The target is the YgjP-like metallopeptidase domain-containing protein from Johnsonella ignava.

Target sequence: MSKYNETEFIKLDSFYTKDIIYGWIHGTGGVLFRQKLSRWANIMGVHFNRACVKDLSSRWGSCSSNKNLNFCCKIFLLPESLADYIMVHELAHLRYLNHSQKFWDMVSTYIPDYKQRRNELKKYI

Starting nanobody, numbered sequentially along its chain: QVQLVESGGGLVQAGDSLRLSCAASGRTDSINFMGWFRQAPGKERERVASILRNFGAPDYADSVKGRFTISRDNAKRTLYLQMNTLKPEDTAVYYCAAISRGFQLYWGQGTQVTVSS

Computed backbone of the complex, before any changes:
């Protein structure tokens, strides 16, 4: 059951922002997100078991050893380039669970400017 | 900060069309979401139509699908709502809303739309 972390929305009218995000999760936004994630997975040559969009409080995404992906619902409010970075980051975990050099080599193959995107992502919370 | 000003509301008859405009000013380059909400007398404010910068496609409430069209003109920093086949149930104050990259929600002052039977 998705629920906003109070800290993440202290500066916003959390009711209306929540309504927007939930509308997107259960409608057009969720479909388009899953299509884009699948396209990245195909480009990267990886496969995932399941992908969910949830109200995560402290991270943009996660990947379990069982190849289950989770993404923070606030990803819908990011510029496309930052959302792409988060997707590629979690998809790379399907091959390298730790942030090894091989993991970052994989990320850089698809997002060569990933360091710049990581820095820009700090502006969003 | 972002400022939003709605215009285009008025009194019309059922079946008529109206086009609402929302002019955005200030730090508009940081806006990731724009949308229209409405509030009828005695009811909660509800989402009507919206556009997210990411993923591009508009989203509509079921009650307005096929009748309303949201669009934006980035050069003019203006959001539009084309409302066709208006019904008395569409009577409300219509509000423009925007969310910036800091997740700050901005509202316009609202514009009244009244649809007589």
């Amino acid at each position: 059951m998705s629920k906003y972390n109070e800290t993440e929305f202290i500066k916003l009218d959390s009711f209306y922002t929540k309504d927007i995000i939930y509308g997107w999760i259960h409608g057009t936004g969720g479909v388009l997100f899953r299509q884009k994630l699948s396209r990245w997975a195909n480009i990267m040559g990886v496969h995932f078991n399941r992908a969910c969009v949830k109200d995560l409080s402290s991270r943009w995404g996660s990947c379990s050893s069982n190849k289950n992906l989770n993404f923070c619902c606030k990803i819908f409010l990011l510029p496309e380039s930052l959302a792409d970075y988060i997707m590629v980051h979690e998809l790379a975990h399907l091959r390298y669970l730790n942030h090894s050099q091989k993991f970052w080599d994989m990320v850089s193959t698809y997002i060569p400017d990933y360091k710049q995107r990581r820095n820009e992502l700090k502006k969003y919370i | 900060q972002v400022q939003l000003v709605e215009s285009g509301g008025g009194l019309v008859q059922a079946g008529d069309s109206l086009r609402l405009s929302c002019a955005a000013s200030g730090r508009t380059d940081s806006i990731n979401f724009m949308g229209w909400f409405r509030q009828a007398p005695g009811k909660e404010r509800e989402r009507v139509a919206s556009i997210l910068r990411n993923f591009g496609a508009p989203d509509y409430a079921d009650s307005v699908k096929g009748r309303f069209t949201i669009s934006r003109d980035n050069a003019k920093r203006t959001l539009y709502l084309q409302m066709n086949t208006l019904k008395p149930e569409d009577t409300a104050v219509y509000y423009c809303a925007a969310i910036s990259r800091g997740f700050q929600l901005y509202w316009g002052q609202g514009t009244q739309v009244t649809v007589s039977s």

All structures and outcomes here come from computation, so each verdict reflects a prediction rather than a measured affinity.

## Variant 1: L52I and R101Q

L52I in the binder's CDR2 and R101Q in its CDR3 leave predicted affinity about the same. Isoleucine lies against target W24 and F76 as leucine does, and glutamine takes over arginine's contact with target Y124. With the same partners engaged, little changes, and the starting design remains the baseline, the best design so far.

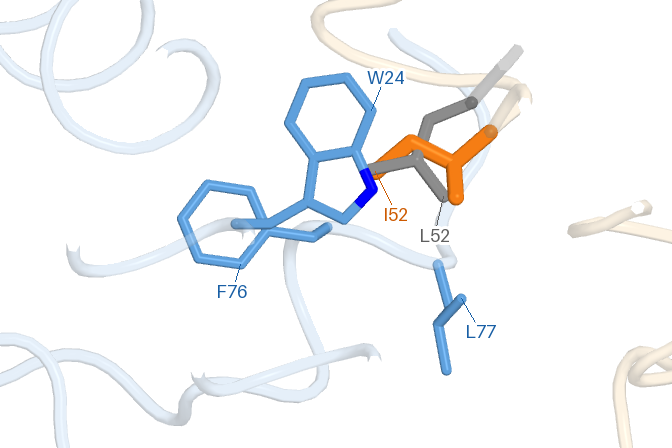
L52I beside target W24, F76 and L77, with the old side chain gray, the new one orange and target residues blue. Only one of the repeated predictions is pictured each time, with dashes for its possible hydrogen bonds; the discussion ignores those that don't recur across predictions.

## Variant 2: R101S

On its own, R101S has no appreciable predicted effect and is not kept. Serine still reaches target Y124, which suggests that this contact needs neither the length nor the charge of arginine.

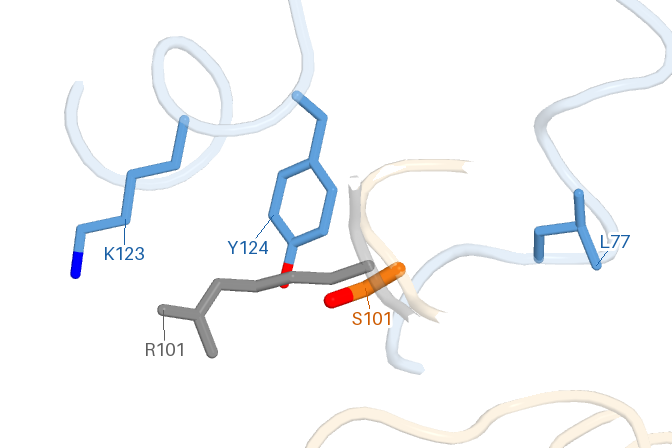
R101S with target L77, K123 and Y124.

## Variant 3: F55V

The CDR2 mutation F55V is predicted to weaken binding. Phenylalanine spans a hydrophobic patch formed by target W24, L32, F33, F76 and M87, whereas the valine variant cannot be placed reliably. Valine is also nonpolar, but probably too short to cover this surface. The binder keeps F55.

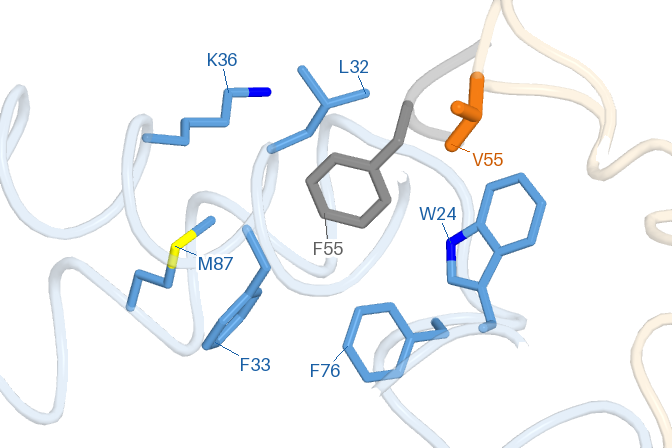
F55V among target W24, L32, F33, K36, F76 and M87.

## Variant 4: P58Y

With P58Y in CDR2, predicted affinity increases. Proline only grazes target T28, and tyrosine finds no consistent partner. The gains appear elsewhere: binder R47 forms a hydrogen bond to the backbone of target D19, and binder N54 to that of target F76. Removing proline's constraint on the backbone may let the surrounding residues settle differently. This variant becomes the baseline.

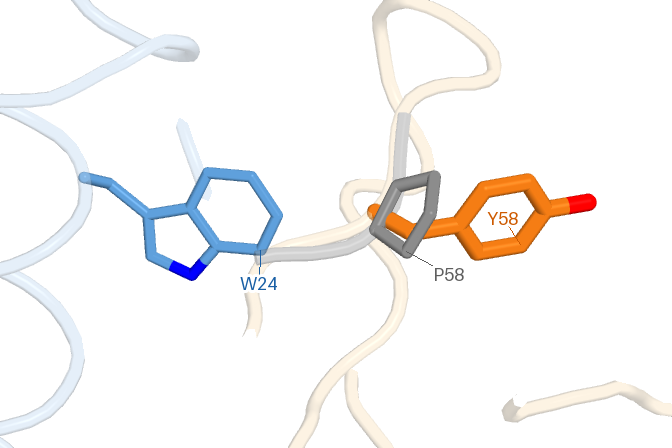
P58Y shown with target W24.

## Variant 5: N32A and F103H

Pairing N32A in CDR1 with F103H in CDR3 has a negative predicted effect. Alanine preserves asparagine's contact with target L77. Histidine holds on to target K74 and L77 but loses phenylalanine's contact with Y124, and the hydrogen bond from binder N54 to target F76 disappears. A more polar ring may suit this largely hydrophobic site poorly, though the mutations' effects cannot be separated. Neither is kept.

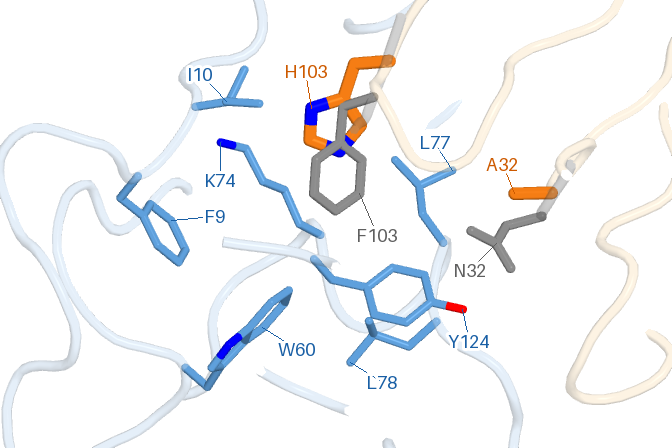
F103H and N32A with target residues including W60, K74, L77 and Y124.

## Variant 6: L105S

L105S, in CDR3, comes out far behind in the prediction and is dropped. In the baseline, leucine only brushes target Y16 and T17, and the serine variant has no dependable modelled position on the target. Such light contacts do not explain so large a loss. Leucine might instead help support the shape of CDR3.

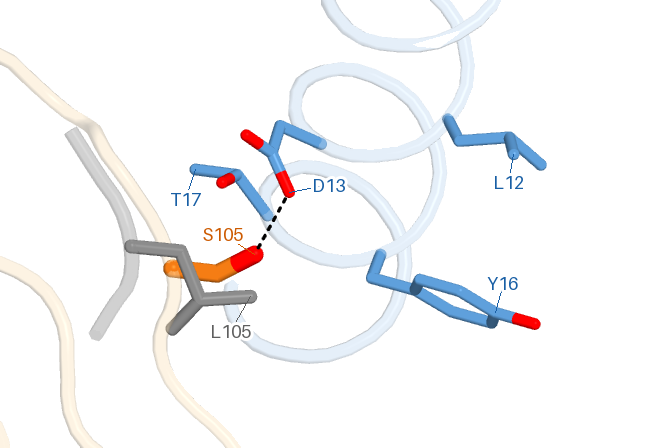
L105S near target L12, D13, Y16 and T17.

## Variant 7: N32A, S100D and R101S

Combining N32A with the CDR3 mutations S100D and R101S is neutral in the prediction. Alanine again rests on target L77, and position 100 has no stable partner as either serine or aspartate. Binder S101 keeps target Y124 while giving up both arginine's packing against target K123 and the close approach of their positive charges. Any electrostatic relief may be offset by the loss of binder N54's hydrogen bond to target F76. The baseline stands.

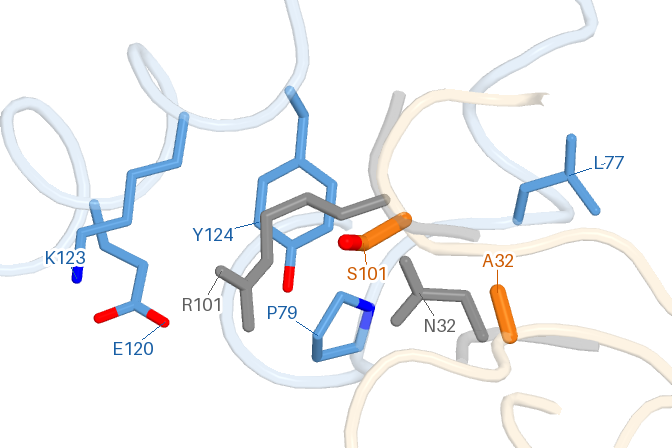
R101S and N32A with target L77, P79, E120, K123 and Y124.

## Variant 8: R101H and L105S

When R101H and L105S are made together in CDR3, predicted affinity decreases. Position 101 leaves target K123 and Y124 for P79, while position 105 exchanges faint contact with target Y16 and T17 for faint contact with D13. Binder N32 gains a hydrogen bond to the backbone of target F76, but the variant is still set aside. Given its effect alone, L105S is the likelier cause.

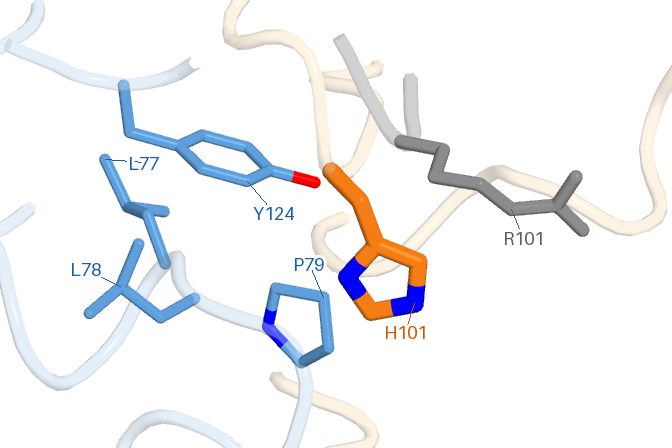
R101H with target L77, L78, P79 and Y124, the old binder superimposed on the new pose.

## Variant 9: A57G

A57G in CDR2 comes out level with the baseline in the prediction and is not adopted. Alanine skims target L32, and glycine skims both T28 and L32, so the methyl group seems to contribute little. Binder N54 loses its hydrogen bond to target F76 with no evident net cost.

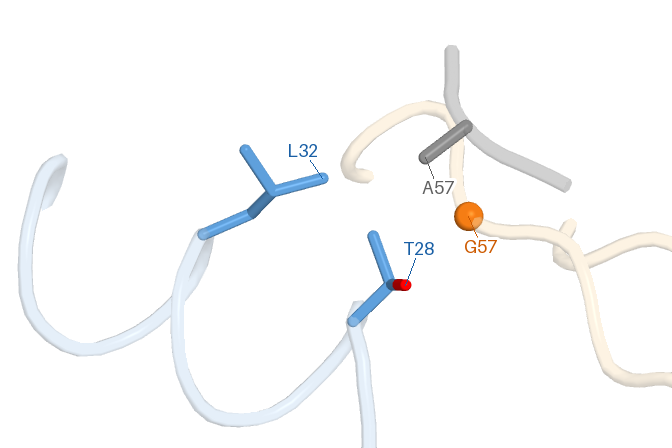
A57G beside target T28 and L32.

## Variant 10: L52S, A57G and F103V

Together, L52S and A57G in CDR2 and F103V in CDR3 are predicted to strengthen binding. Serine keeps leucine's contact with target W24 but releases F76, and the glycine backbone forms a hydrogen bond with W24. Valine stays on target L77 and trades K74 and Y124 for L12.

Other residues adjust. Binder F33 now meets target F76, and binder F55 moves from target L32 and F33 toward W24 and E80, while binder N54 loses its bond to target F76. Smaller side chains may allow a closer fit around W24, although no single mutation can be credited. All three enter the baseline.

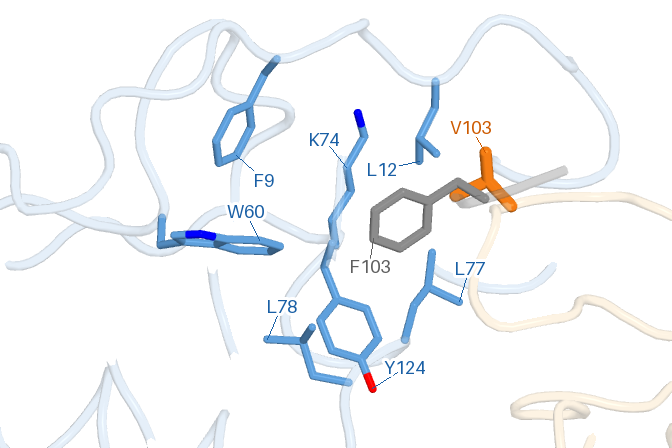
F103V with target residues including L12, K74, L77 and Y124.

## Variant 11: N54S

The predicted effect of N54S in CDR2 is negative. Asparagine makes a hydrogen bond to the backbone of target L78, whereas serine has only glancing contact with L78 and E80. Serine can form hydrogen bonds too, but probably lacks the reach here, so the binder retains N54.

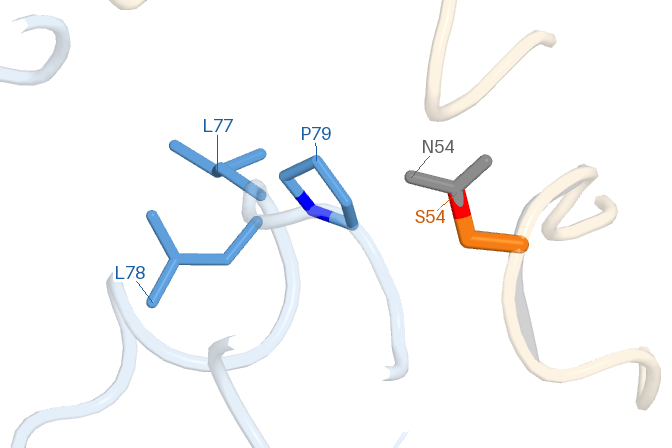
N54S next to target L77, L78 and P79.

## Variant 12: D59A

Predicted affinity holds steady with D59A in CDR2. Aspartate sits against target G23 and W24, while alanine makes marginal contact with these and G27, and binder I99 picks up target L77. The negative charge appears dispensable, but removing it brings no advantage and the baseline is unchanged.

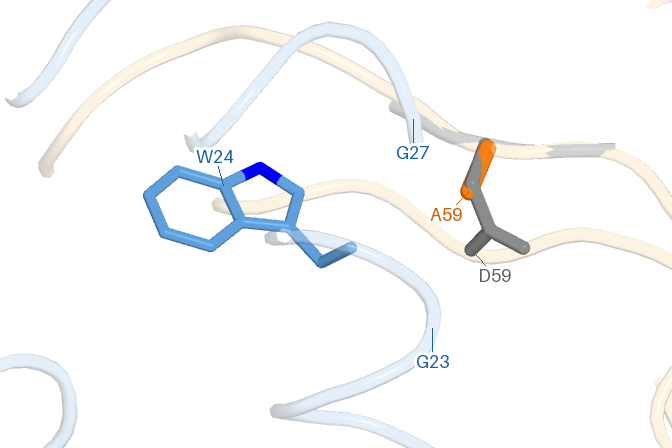
D59A facing target G23, W24 and G27.

## Variant 13: D59Y

At the same position, D59Y is predicted to weaken binding greatly. Tyrosine loses aspartate's contact with target W24 and scarcely reaches G23. The backbone hydrogen bond from binder G56 to W24 also goes, binder I99 shifts from target T17 to L77, and binder F55 gains target F33. Since alanine is tolerated, the likely problem is bulk, with the large ring displacing CDR2 from the target helix. The binder keeps D59.

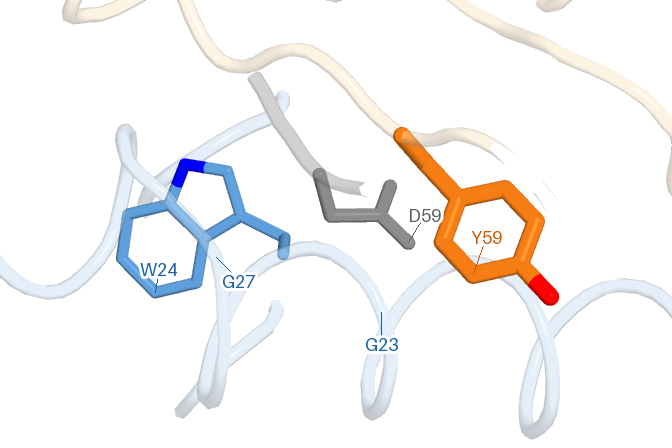
D59Y facing target G23, W24 and G27.

## Variant 14: F33Y

The binder's CDR1 mutation F33Y comes out behind in the prediction and is discarded. Phenylalanine contacts target I20, I21, W24, F76 and L77, of which tyrosine retains only I20. Binder G56 and D59 lose their hold on W24, binder F55 moves from target E80 to target F33 and K36, and binder N54 meets E80 instead. The added hydroxyl is probably hard to accommodate in this nonpolar site, with consequences that spread into CDR2.

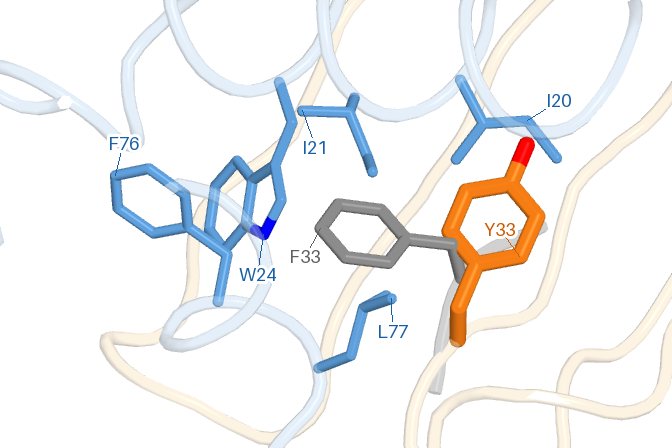
Binder F33Y among target I20, I21, W24, F76 and L77.

## Variant 15: Y58R

Predicted affinity decreases sharply with Y58R in CDR2. In the current baseline, tyrosine lies against target T28 and its backbone forms hydrogen bonds with that residue. Arginine retains some of this bonding but loses the backbone-to-backbone link and the packing, and binder F55 parts from target E80. The aromatic side chain may help align the main chain for those bonds. Y58 stays.

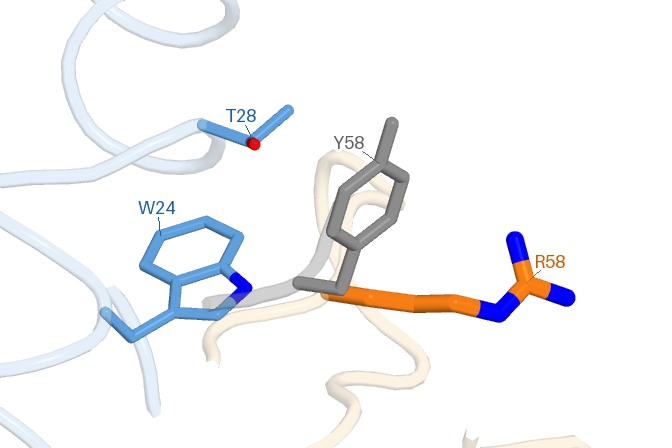
Y58R with target W24 and T28.

## Variant 16: N32W and I99Y

N32W in CDR1 and I99Y in CDR3 have a strongly negative predicted effect, and neither is kept. In the baseline, asparagine touches target L77 and hydrogen-bonds to its backbone, while isoleucine rests on target T17 and I20. The variant yields no trustworthy pose, so crowding by either large ring is only a plausible explanation.

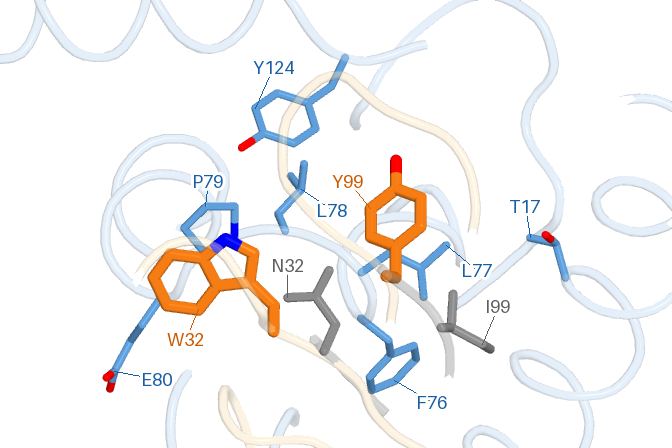
I99Y and N32W with target residues including T17, F76, L77 and P79.

## Variant 17: S52M, N54Y and F55K

The CDR2 combination S52M, N54Y and F55K falls far behind in the prediction. Methionine preserves serine's contact with target W24, but tyrosine forfeits the hydrogen bond to target L78 and finds no lasting replacement. Lysine forms a salt bridge with target E80 in place of phenylalanine's packing on W24, F76, E80 and A83. The charge pair apparently cannot repay these combined losses, and the baseline stands.

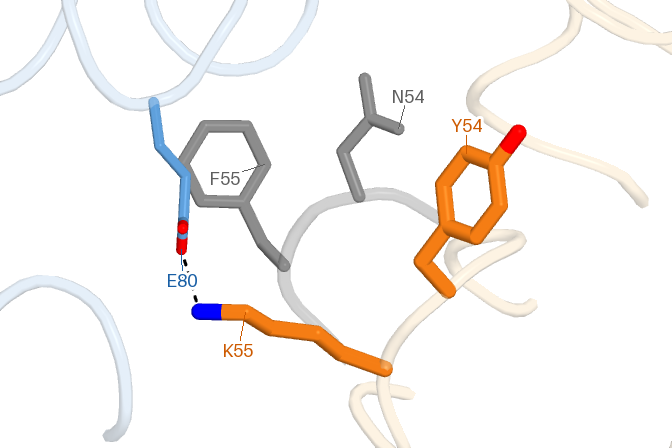
F55K and N54Y with target E80, the old binder superimposed on the new pose.

## Variant 18: N32A and R101S

With N32A in CDR1 and R101S in CDR3, predicted affinity increases, and both are carried forward. Alanine stays against target L77 without asparagine's hydrogen bond, and serine maintains arginine's contact with target Y124. These contacts do not account for the gain. The same pair is neutral alongside S100D in variant 7, so its effect appears to depend on the surrounding sequence.

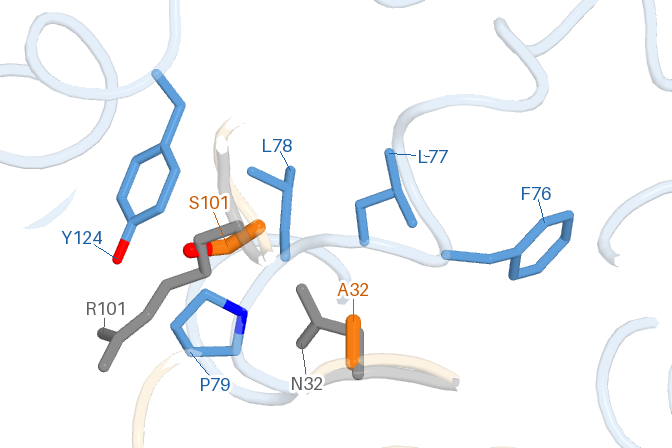
N32A and R101S with target F76, L77, L78, P79 and Y124.

## What the predictions favor

Variant 18 is the best design overall, carrying N32A, L52S, A57G, P58Y, R101S and F103V. It comes out far ahead of the starting nanobody in the prediction, and its interface is modelled with confidence.

Final sequence: QVQLVESGGGLVQAGDSLRLSCAASGRTDSIAFMGWFRQAPGKERERVASISRNFGGYDYADSVKGRFTISRDNAKRTLYLQMNTLKPEDTAVYYCAAISSGVQLYWGQGTQVTVSS

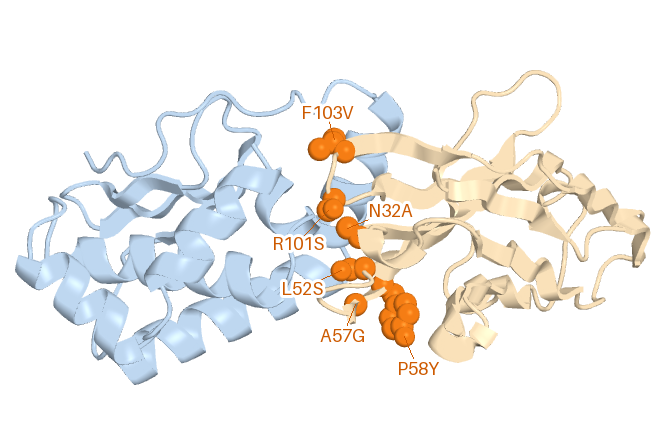
The whole final complex, with the target pale blue, the binder pale orange and side chains that differ from the start as orange spheres.

The predictions favor a binder that covers the target's hydrophobic surface around I20, W24, F76 and L77. Phenylalanine suits binder positions 33 and 55, supported by aliphatic I99 on target T17 and I20 and by V103 on target I10, L12 and L77. Binder framework residues F37, R45 and W107 meet target Y16, and R47 forms a salt bridge with target D19, though no variant tests these positions.

Hydrogen bonds involving backbone atoms appear to locate CDR2. Asparagine at binder position 54 reaches the main chain of target L78, the backbone of binder G56 engages target W24, and that of binder Y58 pairs with target T28. Small residues at binder positions 32, 52, 57 and 101 do well in combination, even though A57G and R101S are each neutral alone.

The predictions disfavor shortening binder N54 or F55, adding a hydroxyl to binder F33, and placing arginine at 58, tyrosine at 59 or large rings at both 32 and 99. They also favor keeping leucine over serine at binder position 105, however little of the target it touches.